# Side-chain changes in a minibinder against acyl carrier protein

The starting design is a helical minibinder of 85 residues, modelled against a largely helical face of acyl carrier protein from Enterobacteriaceae. All structures and outcomes described here are computed, and none has been measured.

Target: MNTLKNILNDVFGISLSDIKDSSTLEELGLDSISIIEYQIETERAFNLKQGSLSFTNQDNFTSIMGKIKGVKNE

Starting design: SPSRGEELKEDREERARIAKKRKELRAILKAMKKFIKENPEFKGMPVEVLVKEFGGMFDRAVELGMEVYGLSEEEAVAFVYKAIQ

A model of the two together, with the target as the first chain:
């Protein structure tokens, strides 16, 4: 969870205090290209193959963590 | 010793360099994505067709993806291809 929020702060300048676990990527202001960037950074941070995750603008940190768990269990 | 202050300054300069390149990358990707939105017959075309259509823009985006995200050339091509659809 902290890794995901740190990427948003480091890459996109979003204040950690402004991030709720339930905030969607769209609500945090990420456009379609930024979502792909975030996916790439997240895949790298968790040592996942590029393209193994599939983020949408409706994802939040709970759904993203579920997706990461799903890839790691494969 | 100013070594800690020097390390922090070098980190900020490196982040600024990468941020500038990321900004260029995003601009190039947005331009290609806009073209495909306006010319939907190109959507889903093979990468070879898109490289030919965009020429140097596609190549520059690949180079920047390799620099900004540390991607291999193959990985950067896949990233650029996905980002412009």
């Amino acid at each position: 969870m902290n890794t995901l929020k740190n990427i948003l702060n480091d890459v996109f300048g979003i204040s950690l205090s402004d991030i709720k676990d339930s905030s969607t990527l769209e609500e945090l202001g990420l456009d379609s290209i930024s979502i792909i960037e975030y996916q790439i950074e997240t895949e790298r941070a968790f040592n996942l193959k590029q393209g193994s995750l599939s983020f949408t603008n409706q994802d939040n940190f709970t759904s993203i963590m579920g997706k990461i768990k799903g890839v790691k269990n494969e | 010793s100013p070594s800690r202050g020097e390390e922090l300054k070098e980190d900020r300069e490196e982040r600024a360099r990468i941020a500038k390149k990321r900004k260029e990358l995003r601009a190039i990707l947005k331009a290609m994505k806009k073209f495909i939105k306006e010319n939907p017959e190109f959507k889903g075309m093979p990468v070879e067709v898109l490289v030919k259509e965009f020429g140097g823009m596609f190549d520059r985006a690949v180079e920047l993806g390799m620099e900004v995200y540390g991607l291999s050339e193959e990985e950067a091509v896949a990233f650029v291809y996905k980002a412009i659809q």

The target presents a hydrophobic strip of I33, I36 and I40, bordered by acidic D31, E37 and E41. Binder helix 1 lays L29 against I33 and offers R22, R26 and K30 to the acidic border. From helix 3, Y69 reaches target E37 and I40, while F79 on helix 4 covers I36 and I40. Each candidate is made from the template, meaning the best design so far, and compared with it. Changes are always in the binder.

## 1. E to A at position 13

E13, on helix 1, has no steady contact with the target. With alanine there, the candidate is about level by the score, and the template is kept. A13 makes no steady contact either, which probably explains the tolerance.

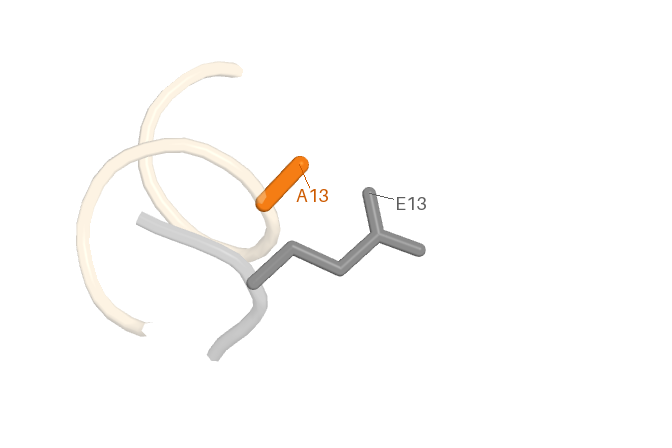
E to A at position 13, with the old side chain gray and the new one orange; target residues, blue in close-ups, are too distant to be drawn. Only one of the repeated predictions is pictured each time, with dashes for its possible hydrogen bonds; the description keeps to bonds found in a majority of the models.

## 2. Y to E at position 69

Y69 hydrogen-bonds to target E37, rests against E37, I40 and E41, and has a backbone hydrogen bond with R44. The glutamate candidate is inferior by the score. It cannot be placed reliably on the target, plausibly because a broad ring has given way to a negative charge beside acidic residues.

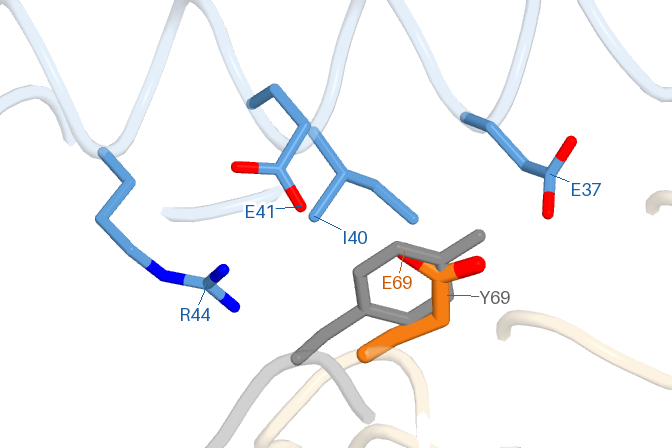
Y to E at position 69, with target E37, I40, E41 and R44.

## 3. R to K at position 26 and L to I at position 29

On helix 1, R26 forms salt bridges with target D31 and E37 and a hydrogen bond with S34, while L29 touches I33. By the score, the pair of changes is inferior. No dependable binding arrangement emerges. Both changes keep the chemical class but alter the shape, and this candidate cannot separate their effects.

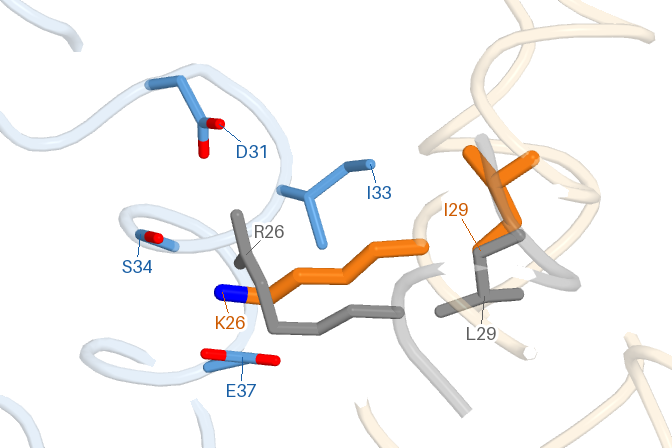
R to K at position 26 and L to I at position 29, with target D31, I33, S34 and E37.

## 4. R to Y at position 22

R22, also on helix 1, lies against target F12 and pairs its charge with E37. Tyrosine proves inferior by the score, and the binder's placement becomes uncertain. A ring might suit F12, but it cannot replace the salt bridge, which is the likely loss.

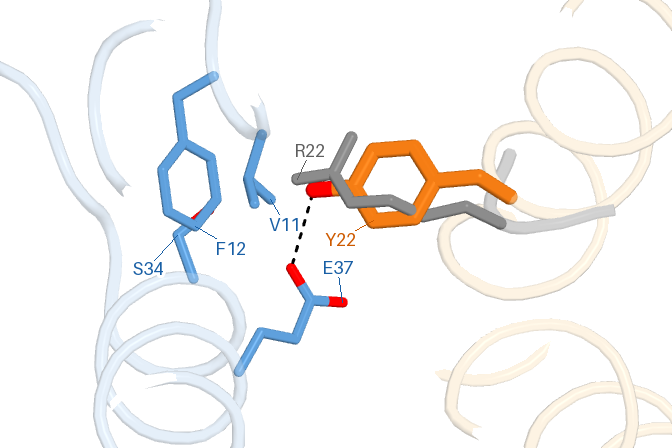
R to Y at position 22, with target V11, F12, S34 and E37.

## 5. F to W at position 79

F79 extends from helix 4 onto target I36 and I40. The candidate with tryptophan is inferior by the score. Its contacts cannot be assigned with confidence, but the larger ring may fit poorly against the isoleucines.

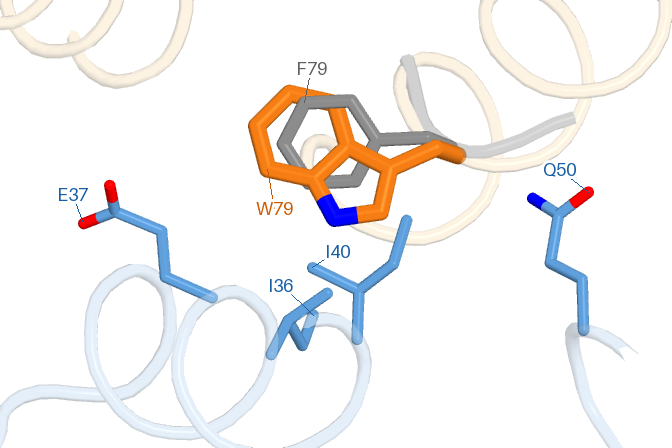
F to W at position 79, with target I36, E37, I40 and Q50.

## 6. R to K at position 26

Here lysine is the only change, replacing the arginine that engages target D31, S34 and E37. The result is inferior by the score, with no well-defined complex. Positive charge alone is evidently not enough, perhaps because lysine's small charged tip cannot reproduce the packing and hydrogen-bond geometry of arginine.

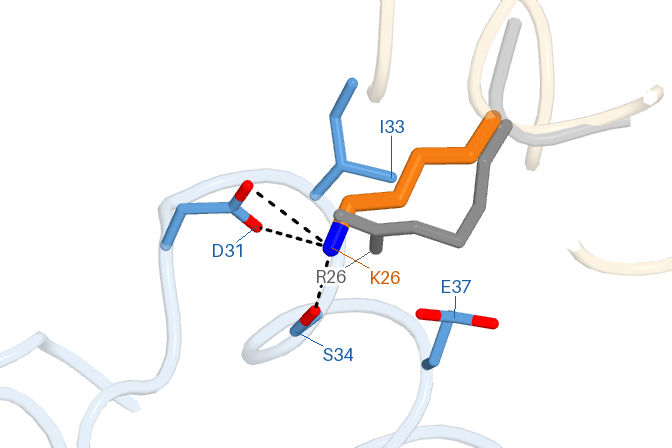
R to K at position 26, with target D31, I33, S34 and E37.

## 7. L to E at position 29

L29 makes a hydrophobic contact from helix 1 to target I33. Glutamate is far inferior by the score and leaves the binder without a reliable position. A carboxylate is probably costly to bury against isoleucine, especially near the target's own acids.

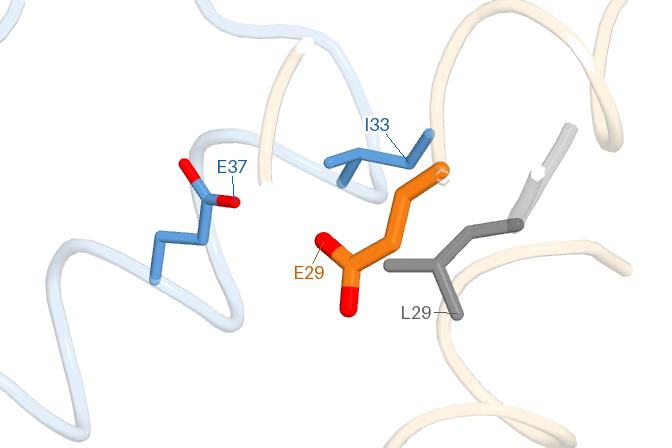
L to E at position 29, with target I33 and E37.

## 8. E to H at position 75

E75, on helix 4, meets Q50 in a target loop through packing and a backbone hydrogen bond. The histidine candidate is far superior by the score and becomes the template.

H75 stays against Q50 and hydrogen-bonds to both its backbone and its side chain. Elsewhere, binder V68 and G70 gain backbone hydrogen bonds with target R44 and Q50 respectively, and binder L71 settles onto I40. The benefit may come from this closer seating, and from removing a negative charge near an acidic surface.

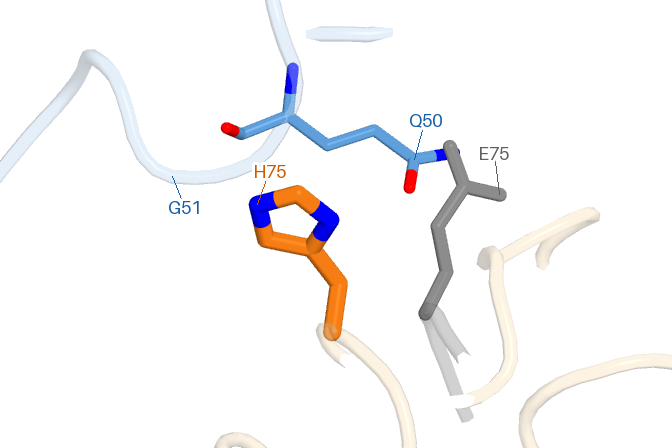
E to H at position 75, with target Q50 and G51.

## 9. R to L at position 26 and S to E at position 72

R26 holds its polar links to target D31, S34 and E37, and S72, in a binder loop, has a backbone hydrogen bond with Q50. Together the changes are superior by the score, and both are carried forward.

L26 only grazes target I33 and E37, while E72 retains the backbone bond. Binder H75 loses its hydrogen bonds to Q50, and F79 loses a contact with E37. These contacts do not explain the gain, and neither change can be credited alone. The salt bridges of R26 are, however, dispensable in this setting.

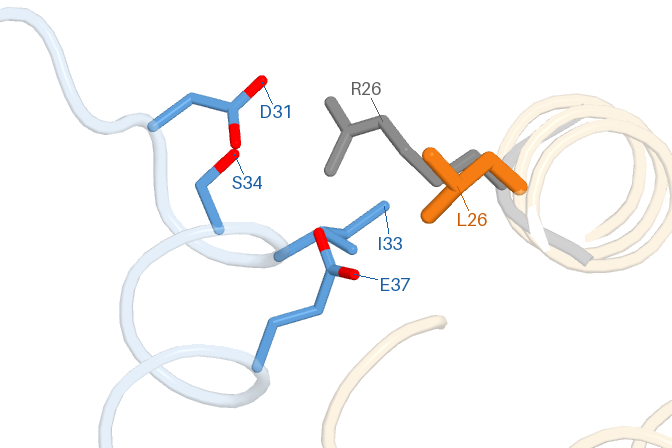
R to L at position 26, with target D31, I33, S34 and E37.

## 10. R to K at position 22 and Y to D at position 69

In the template, R22 and Y69 converge on target E37, with Y69 also contacting I40, E41 and R44. This combination is far inferior by the score and yields no trustworthy placement. Aspartate probably suffers as glutamate does at position 69, and lysine may reach E37 less well, but their shares are unknown.

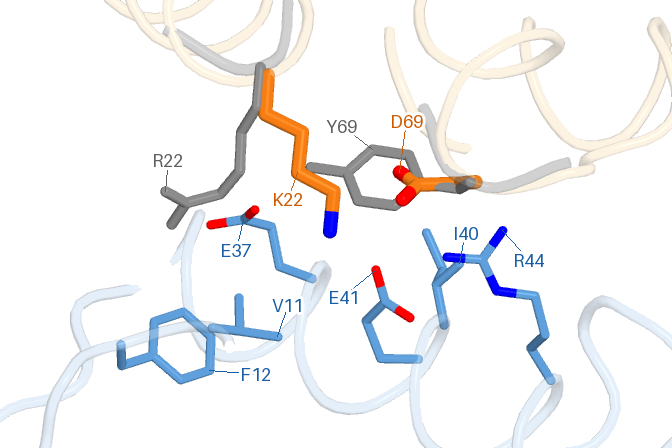
R to K at position 22 and Y to D at position 69, overlaid on the template's pose, with target V11, F12, E37, I40, E41 and R44.

## 11. F to N at position 79

The F79 ring still covers target I36 and I40. By the score, asparagine is far inferior. N79 touches the same isoleucines, while binder H75 regains a hydrogen bond to the Q50 backbone and Y69 loses its backbone bond with R44. A small polar amide is presumably a poor partner for hydrophobic side chains. Taken with tryptophan, this suggests that both size and nonpolar character matter here.

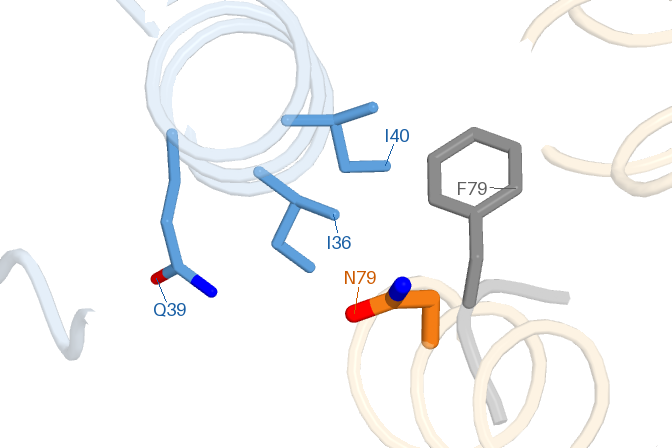
F to N at position 79, with target I36, Q39 and I40.

## 12. Y to K at position 69 and E to K at position 72

Y69 spans target E37, I40, E41 and R44, and E72 has a backbone bond with Q50. With lysine at both positions, the candidate is far inferior by the score, and its binding mode is unresolved. Positive charge seems no substitute for the tyrosine ring, although the change at position 72 may contribute.

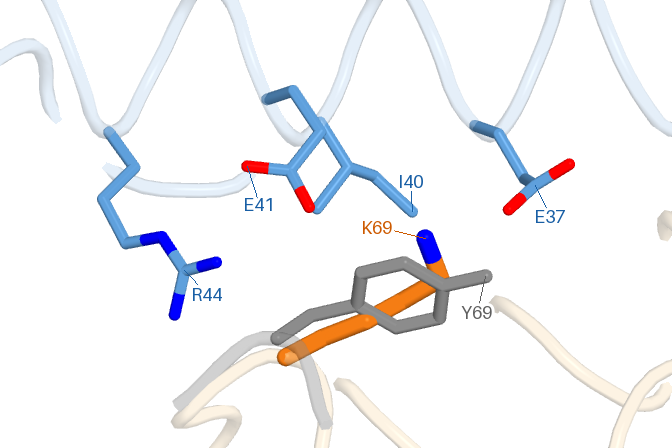
Y to K at position 69, overlaid on the template's pose, with target E37, I40, E41 and R44.

## 13. G to N at position 70

G70, in the loop after helix 3, forms a backbone hydrogen bond with target Q50. Asparagine here is inferior by the score. N70 keeps that bond, so the contacts offer no explanation; the turn may favor backbone angles that glycine adopts more easily.

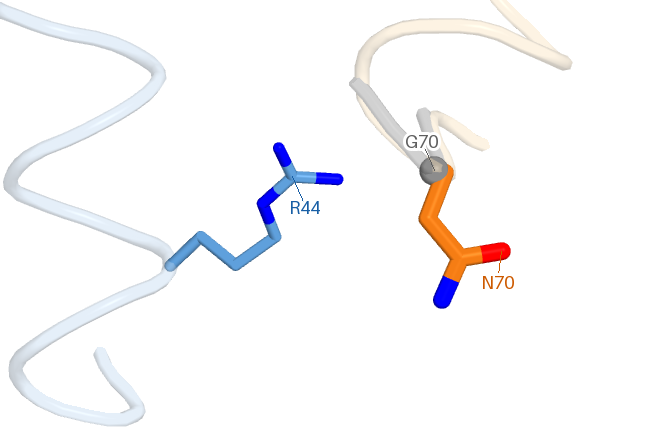
G to N at position 70, with target R44.

## 14. R to N at position 22

R22 contributes a salt bridge to target E37. Replacing it with asparagine gives a candidate that is far inferior by the score and has no clear seat on the target. Asparagine is short and neutral, so, as with tyrosine, the missing charge pair is the probable cause.

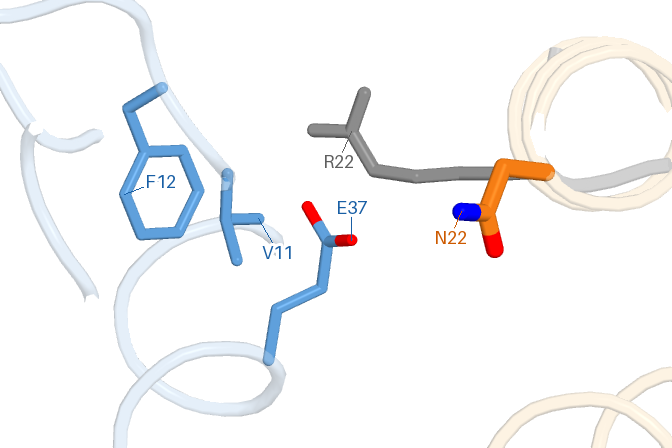
R to N at position 22, overlaid on the template's pose, with target V11, F12 and E37.

## 15. K to G at position 33

In the current template, binder K33 on helix 1 hydrogen-bonds to target S32. Glycine is far inferior by the score. G33 has no lasting contact with the target, and its flexibility may also destabilize the helix.

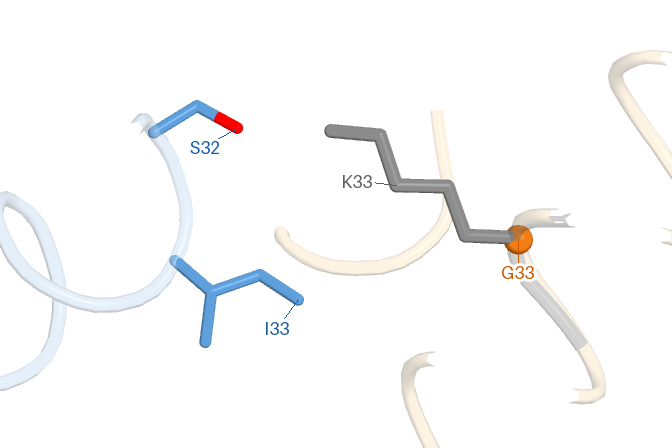
K to G at position 33, with target S32 and I33.

## 16. K to Y at position 30

K30, on helix 1, forms a salt bridge with target D31 in the starting design, but in the template it merely brushes I33. The tyrosine candidate is superior by the score and is adopted. Y30 hydrogen-bonds to D31 and lies across D31 and I33. A ring tipped with a hydroxyl appears well suited to this boundary between hydrophobic and acidic surface.

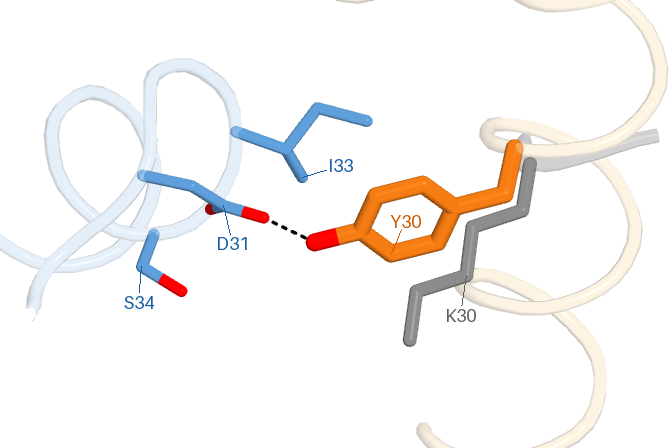
K to Y at position 30, with target D31, I33 and S34.

## The resulting design and what the target favors

The best design overall is candidate 16: SPSRGEELKEDREERARIAKKRKELLAILYAMKKFIKENPEFKGMPVEVLVKEFGGMFDRAVELGMEVYGLEEEHAVAFVYKAIQ

It carries R to L at position 26, K to Y at position 30, S to E at position 72 and E to H at position 75. By the score it is far superior to the starting design, and its interface is predicted with confidence.

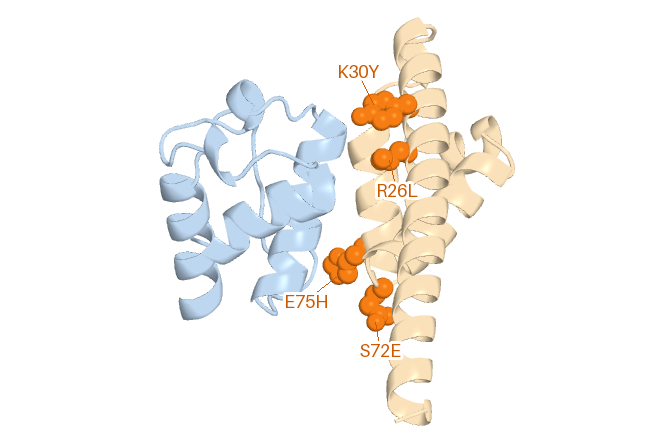
The whole final complex, with the target pale blue, the binder pale orange and side chains that differ from the start as orange spheres.

The predictions favor a binder that covers the target's isoleucine strip with nonpolar side chains: L29 on I33, L71 on I40, and F79 on I36 and I40, with K82 also leaning on I36. Along the polar border, they favor tyrosines at positions 30 and 69, which both pack and hydrogen-bond to target D31 and E37 respectively. Binder R22 supplies a salt bridge to E37, and K33 a hydrogen bond to S32. Beside target Q50, the preferred arrangement is histidine at position 75 and a loop that keeps glycine at position 70. Binder L26 and E72 are supported only as a pair.

The predictions disfavor acidic residues at positions 29 and 69, a bulkier ring or a small polar group at 79, loss of the arginine at 22, lysine at 26 and glycine at 33. Although this face of the target is acidic, shape and hydrophobic fit appear to matter alongside complementary charge.